The target is the cytoplasmic domain of a cation efflux protein from Kutzneria sp. CA-103260, and the binder is an antibody Fv.

Target sequence: MLEALQASQGLISSEVRGVSVQIEADRVVLHFALWRLTGEVEEDISDMVFELDALRGGHTAVETVIHVGPTDDSWPGRGGRLIYLAKDPAPGW

Starting design: VH: EVQLVQSGAEVKKPGESLKISCKGSGYRFTSRFIGWVRQMPGKGLEWMGVISPRLGSTRYSPSFQGQVTISADKSISTAYLQWSSLKASDTAMYYCARYPGEVVDNNLDLYIDVWGKGTTVTVSS VL: QSVLTQPPSASGTPGQRVTISCSGSSSSLAGKYVYWYQQLPGTAPKLFIYRNNNRPSGVPDRFSGSKSGTSASLAISGLRSEDEADYYCAAPGDSSVSIVFGTGTKVTVL

The two are predicted to dock like this:
Amino acid sequence: MLEALQASQGLISSEVRGVSVQIEADRVVLHFALWRLTGEVEEDISDMVFELDALRGGHTAVETVIHVGPTDDSWPGRGGRLIYLAKDPAPGW
Amino acid sequence: EVQLVQSGAEVKKPGESLKISCKGSGYRFTSRFIGWVRQMPGKGLEWMGVISPRLGSTRYSPSFQGQVTISADKSISTAYLQWSSLKASDTAMYYCARYPGEVVDNNLDLYIDVWGKGTTVTVSS
Amino acid sequence: QSVLTQPPSASGTPGQRVTISCSGSSSSLAGKYVYWYQQLPGTAPKLFIYRNNNRPSGVPDRFSGSKSGTSASLAISGLRSEDEADYYCAAPGDSSVSIVFGTGTKVTVL
Repeated sequence: MLEALQASQGLISSEVRGVSVQIEADRVVLHFALWRLTGEVEEDISDMVFELDALRGGHTAVETVIHVGPTDDSWPGRGGRLIYLAKDPAPGW
Repeated sequence: EVQLVQSGAEVKKPGESLKISCKGSGYRFTSRFIGWVRQMPGKGLEWMGVISPRLGSTRYSPSFQGQVTISADKSISTAYLQWSSLKASDTAMYYCARYPGEVVDNNLDLYIDVWGKGTTVTVSS
Repeated sequence: QSVLTQPPSASGTPGQRVTISCSGSSSSLAGKYVYWYQQLPGTAPKLFIYRNNNRPSGVPDRFSGSKSGTSASLAISGLRSEDEADYYCAAPGDSSVSIVFGTGTKVTVL
């Protein structure tokens, strides 16, 4: 969990509603809830994966699950450990 | 027109240092990872490592960890591969390569969508 | 472990179908996408197949990819002299950002 927080530093934009982490025996899953999936968000997610992989020494698969929607019961990442939750979900244009 | 423009051929002696370059154009340089691939004469492709130009973070193949340094200068859209002390066995073609940076089915999509033309490095006494 | 084995060579006459295998362990290919690159003599590699069976724009439809478990294949239908090249499979390595290349297959058109 601490490594996932470090990997997200400076990479969470206004399009992100929530981020959670799910740790399994041989993989780590980063869950994202988004207002929308943009190219900039994909870049941010890719860099988070890269950084988390580096912090974990490359021995653990880092997977992502992207959900365009709210952080309610419909979000697959709801059961993970929250590392970010948007306070006011009003994205700028 | 996305391009990766590599520096010219190098002829060096064992023990010399070398830094070769790869300049990205036609896209936002910090938006994609840059990898390096070695091809020894008559041999296959070997992945050496990768850099995130935005973060400066690197990952190396175990075979190349400690043998080379990958770096980038995002202010001039350029990635580098360098040796502190060349060996004759470093004689090869070196390609820089761009990853697309997309996530598909829970994973980074790790194909190379753009290749540089290569930099020939010859190390001989 | 992360080793992708290909036959060193394959050959055919013009118009024939040639297939190239790419084999790995279950940990090296199972659940992973496979990519294929063509390298013409004296040139940089070029992406020919991505995510097992998709062709980028500009790649002829006589090239096709498939994957089953720990094995993948590239097929060239209607072989042409211009297809004489080295072909490499590739897949994700042990880290989430690494690539493993196959050993390579030289295709000769007879």

Numbering runs sequentially along each chain. The site comprises an acidic helix from E42 to A54, a strand from A61 to I66, and nearby loops. At the start, heavy-chain R28, R54 and R59 form salt bridges with the helix, several side chains surround target F50, and CDR-H3 reaches the strand. All structures and binding outcomes here come from computational prediction, not measurement.

## Mutant 1: heavy-chain E102I

Heavy-chain E102I is predicted to boost binding. Both side chains only graze target E42 and S46, so the benefit probably comes from removing a negative charge beside an acidic helix. This becomes the baseline.

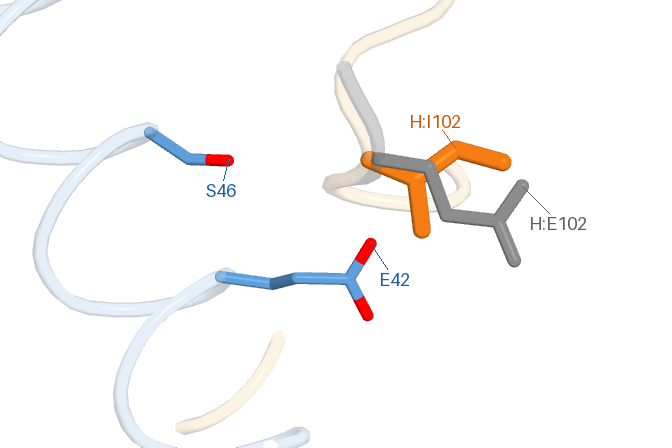
Heavy-chain E102I near target E42 and S46, with the old side chain gray, the new one orange and target residues blue. The close-ups each come from a single predicted structure, whose polar contacts are dashed; the text goes by what most predictions agree on, which may be fewer bonds.

## Mutant 2: heavy-chain F33H and R59K

With heavy-chain F33H and R59K, predicted affinity holds steady. Histidine keeps the packing on target S46 and F50 and hydrogen-bonds to D47. Lysine gives up arginine's salt bridge to target D53 and its packing on F50 and A54. Gain and loss may cancel; the baseline stays.

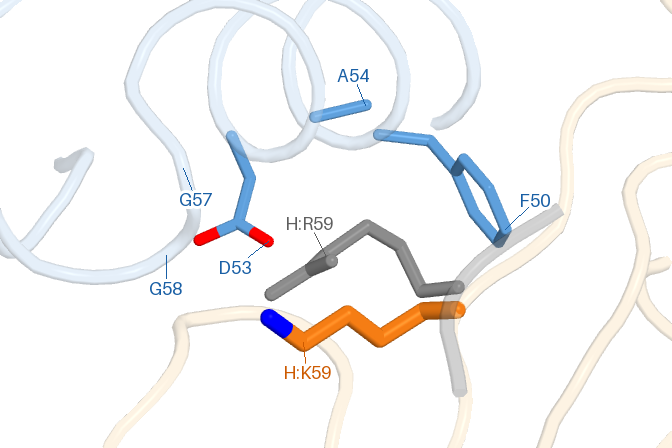
Heavy-chain R59K with target F50, D53 and A54.

## Mutant 3: heavy-chain N106Q and light-chain S96R

Pairing heavy-chain N106Q with light-chain S96R has a strongly negative predicted effect. Glutamine rests on target V65, losing asparagine's backbone hydrogen bond to T64. Arginine reaches target V49 but loses serine's contacts with D53. Heavy-chain L108 also leaves the helix, suggesting that CDR-H3 is unseated. Neither replacement is kept.

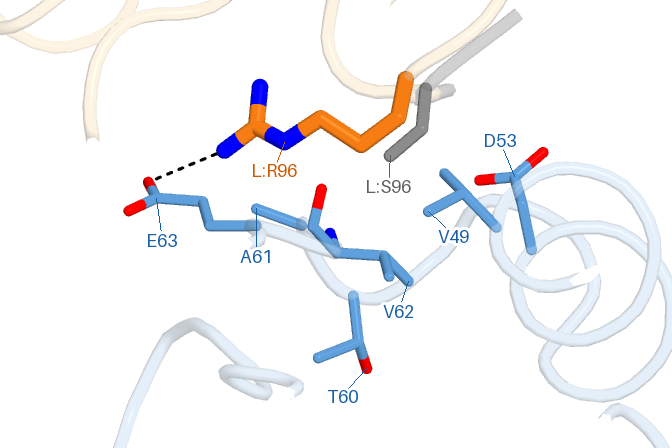
Light-chain S96R with target V49, D53 and V62.

## Mutant 4: heavy-chain R28N and S52Y

Predicted affinity falls sharply with heavy-chain R28N and S52Y, and both are discarded. No reliable bound structure emerges. Asparagine cannot reproduce the salt bridge to target E43, and tyrosine may be too bulky where serine sits against D47 and F50.

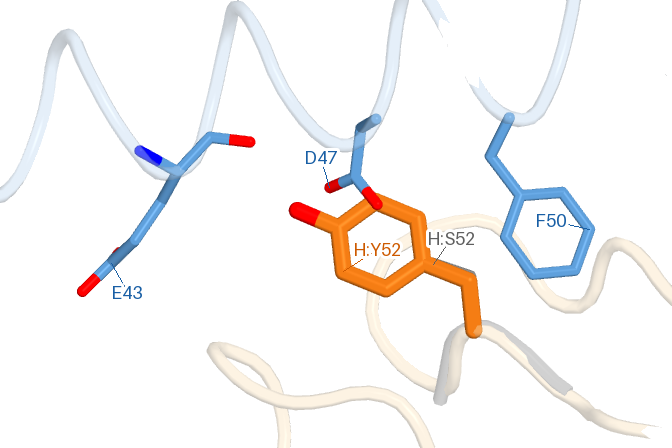
Heavy-chain S52Y laid onto the earlier pose, with target E43, D47 and F50.

## Mutant 5: light-chain S96R

Alone, light-chain S96R is predicted to diminish binding. Arginine lies against target V49 and V62, but the hydrogen bonds to D53 and the V62 backbone disappear. A small polar residue seems to fit better, so serine stays. The steeper drop in mutant 3 suggests that N106Q adds a cost there.

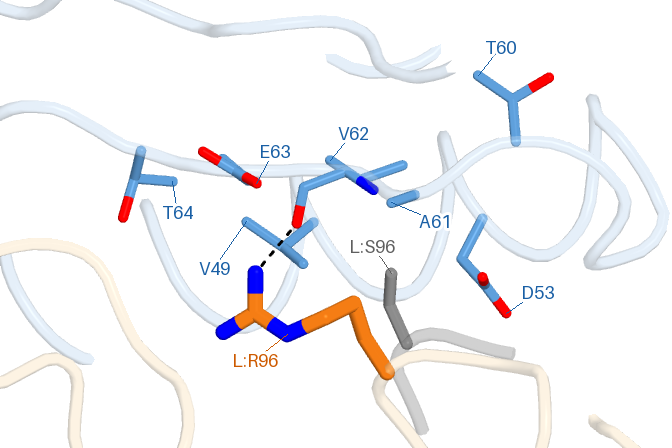
Light-chain S96R with target V49, D53 and V62.

## Mutant 6: heavy-chain S52A and L108P

For heavy-chain S52A with L108P, the predicted effect is negative. Alanine still touches target F50 but cannot hydrogen-bond to D47. Proline abandons leucine's packing on target S46 and V49, and backbone hydrogen bonds from heavy-chain G101 and N106 vanish, perhaps because proline reshapes the loop. The baseline is unchanged.

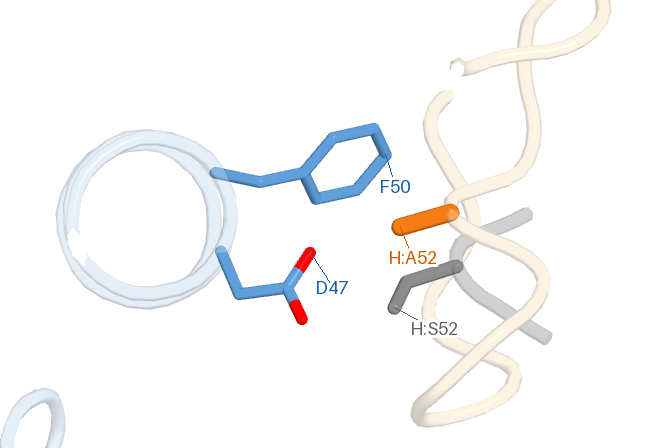
Heavy-chain S52A with target D47 and F50.

## Mutant 7: light-chain P92R

Light-chain P92R leaves predicted affinity about where it is. Neither residue at this CDR-L3 position touches the target consistently, so the added charge apparently finds no partner. It is not adopted.

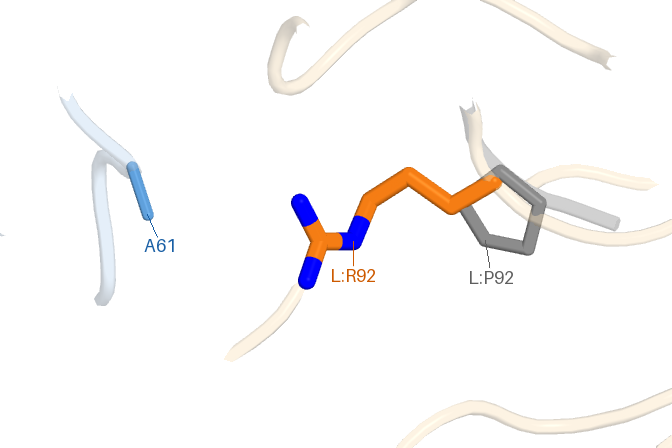
Light-chain P92R with target A61.

## Mutant 8: heavy-chain S52A and T58A

Predicted affinity rises with heavy-chain S52A and T58A, which join the baseline. A52 keeps the packing on target F50 without serine's hydrogen bond to D47, while position 58 only brushes F50 before and after. These contacts do not explain the gain. They do show that the hydrogen bond is dispensable here, which points toward L108P as the problem in mutant 6.

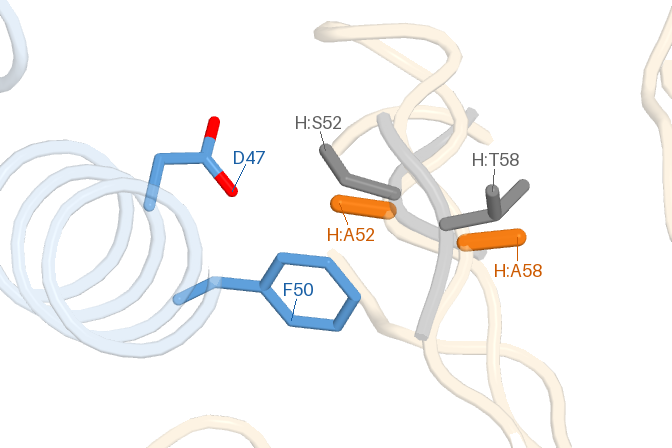
Heavy-chain S52A and T58A with target D47 and F50.

## Mutant 9: heavy-chain F33M and I51T

Heavy-chain F33M and I51T are predicted to diminish binding greatly. Flexible methionine retains target F50 but loses the ring's contact with S46, and heavy-chain S57 slips off F50. Position 51 hardly meets the target either way, though threonine might weaken the support beneath CDR-H2. Both are dropped.

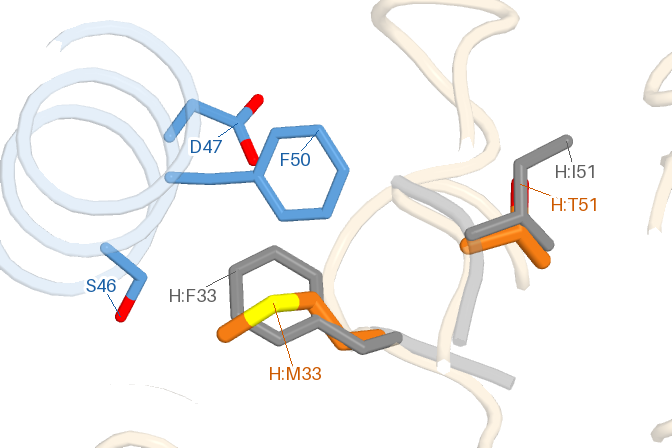
Heavy-chain F33M and I51T with target S46, D47 and F50.

## Mutant 10: heavy-chain S57Y and P100L

The predicted effect of heavy-chain S57Y with P100L is positive, and both are carried forward. Tyrosine preserves serine's hydrogen bond to target E51 and extends the packing from F50 to E51 and A54.

Position 100 has no stable target contact, yet CDR-H3 shifts. Heavy-chain V103 gains target L37 and a backbone hydrogen bond to E42, while G101 loses its bond to S46 and N106 leaves T64. Either the broader ring or the rearranged loop could supply the benefit.

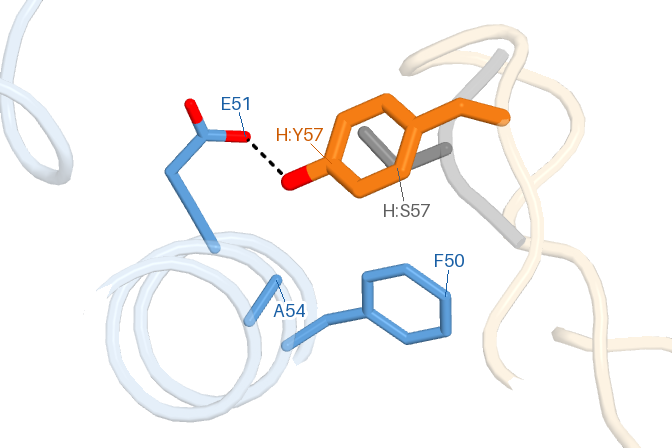
Heavy-chain S57Y with target F50, E51 and A54.

## Mutant 11: heavy-chain F33Y and L110P

Heavy-chain F33Y plus L110P sends predicted affinity steeply down. Tyrosine keeps phenylalanine's packing and adds hydrogen bonds to target S46 and D47. Proline loses leucine's glancing contact with the helix, and heavy-chain V103 lets go of target L37 and E42. A distorted CDR-H3 may outweigh the new bonds, or the hydroxyl may displace the helix. The baseline stands.

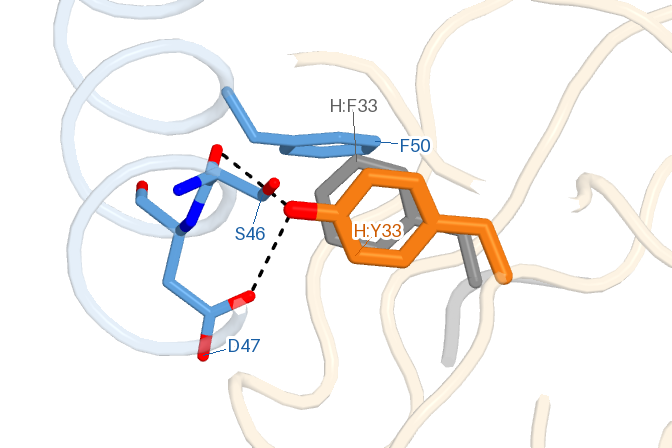
Heavy-chain F33Y with target S46, D47 and F50.

## Mutant 12: heavy-chain F33M and R54Y

Combining heavy-chain F33M and R54Y is predicted to diminish binding severely, and neither is retained. The complex cannot be modelled with confidence. Methionine removes the ring against target S46 and F50, and tyrosine removes the charge that pairs with D44 and D47; either could be costly.

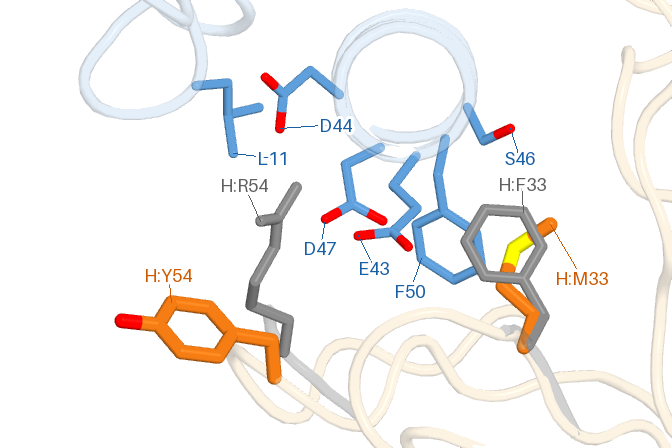
Heavy-chain R54Y and F33M laid onto the earlier pose, with target D44, S46, D47 and F50.

## Mutant 13: heavy-chain L108V

Predicted affinity falls with heavy-chain L108V. Leucine now spans target I45, S46, V49 and T64, whereas valine packs only against I45, although the backbone hydrogen bond to T64 survives. Valine seems too short to bridge helix and strand, and a new salt bridge from heavy-chain R32 to target E43 does not compensate. Leucine stays.

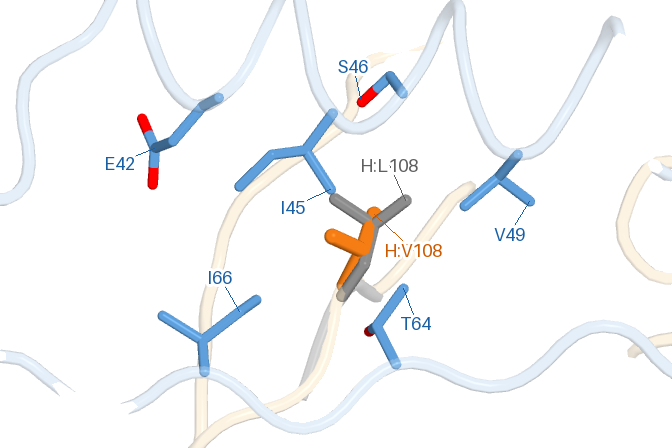
Heavy-chain L108V with target I45, S46, V49 and T64.

## Mutant 14: heavy-chain I102L

Heavy-chain I102L makes little difference to predicted binding, so isoleucine remains. Both isomers merely skim target E42, consistent with charge mattering more than shape here.

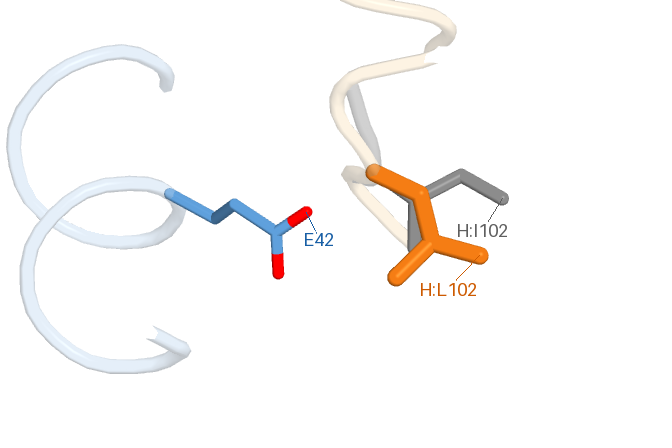
Heavy-chain I102L near target E42.

## Mutant 15: heavy-chain Y57G and light-chain V97L

Heavy-chain Y57G with light-chain V97L has a large negative predicted effect, and the baseline holds. No dependable pose is found. Glycine removes the side chain covering target F50, E51 and A54, while leucine may crowd F50 where valine fits.

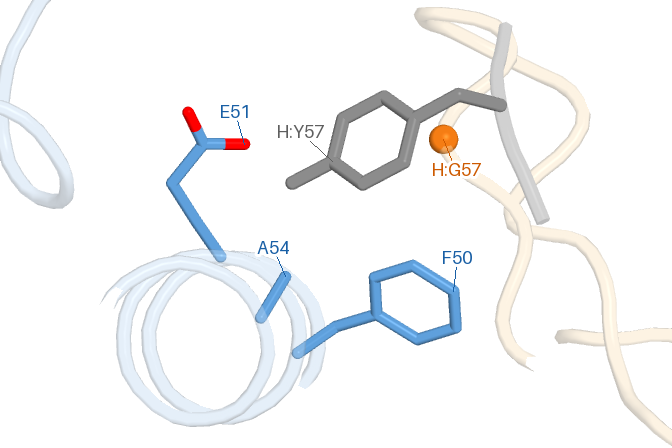
Heavy-chain Y57G laid onto the earlier pose, with target F50, E51 and A54.

## Mutant 16: heavy-chain Y57S and L108D

Heavy-chain Y57S and L108D together are predicted to diminish binding. Serine keeps target F50 and the E51 hydrogen bond but covers less of the helix. Aspartate holds none of leucine's contacts, plausibly because a charge suits the nonpolar I45 and V49 poorly. Heavy-chain V103 also loses target L37 and E42. The pair is set aside.

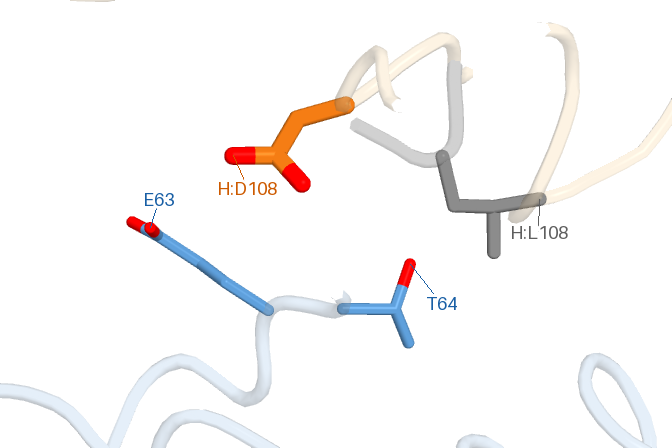
Heavy-chain L108D, with the old binder laid onto the new pose, near target E63 and T64.

## Mutant 17: heavy-chain F33D and light-chain V97K

With heavy-chain F33D and light-chain V97K, predicted affinity falls heavily. Aspartate replaces the ring's packing with a negative charge close to target D47, where repulsion is likely. Lysine keeps valine's contact with target F50 and hydrogen-bonds to S46, but heavy-chain L108 loses target V49 and its bond to T64. Neither replacement is adopted.

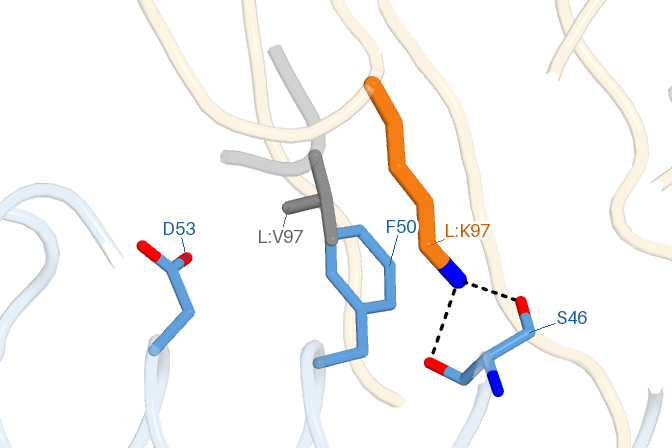
Light-chain V97K with target S46, F50 and D53.

## What this target wants

The best design is mutant 10, carrying heavy-chain S52A, S57Y, T58A, P100L and E102I. It is predicted to bind far better than the start, with moderate confidence in the modelled interface.

Final design: VH: EVQLVQSGAEVKKPGESLKISCKGSGYRFTSRFIGWVRQMPGKGLEWMGVIAPRLGYARYSPSFQGQVTISADKSISTAYLQWSSLKASDTAMYYCARYLGIVVDNNLDLYIDVWGKGTTVTVSS VL: QSVLTQPPSASGTPGQRVTISCSGSSSSLAGKYVYWYQQLPGTAPKLFIYRNNNRPSGVPDRFSGSKSGTSASLAISGLRSEDEADYYCAAPGDSSVSIVFGTGTKVTVL

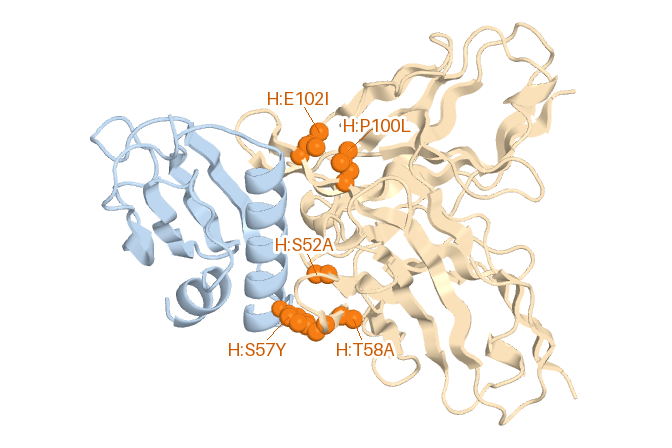
The final complex, with the target pale blue, the binder pale orange and side chains that differ from the start as orange spheres.

The predictions favor a largely nonpolar cradle around target F50: a ring at heavy-chain 33, a small residue at 52 and tyrosine at 57, alongside heavy-chain V50 and L55 and light-chain V97. Most of these preferences are inferred from paired replacements.

Around that core, heavy-chain R28, R54 and R59 pair with target E43, D44/D47 and D53, although R59K is tolerated alongside F33H. In CDR-H3, the predictions favor an uncharged residue at 102 and leucine at 108 to span helix and strand, with V103 reaching target L37 and I66. Light-chain 96 does better as serine, hydrogen-bonded to target D53 and V62.

The changes to avoid, by these predictions, are acidic residues facing the helix, a shorter side chain at heavy-chain 108, arginine at light-chain 96, and probably methionine at heavy-chain 33 or proline at heavy-chain 108 or 110. Extra hydrogen bonds offer no assurance of a predicted gain when packing is lost elsewhere.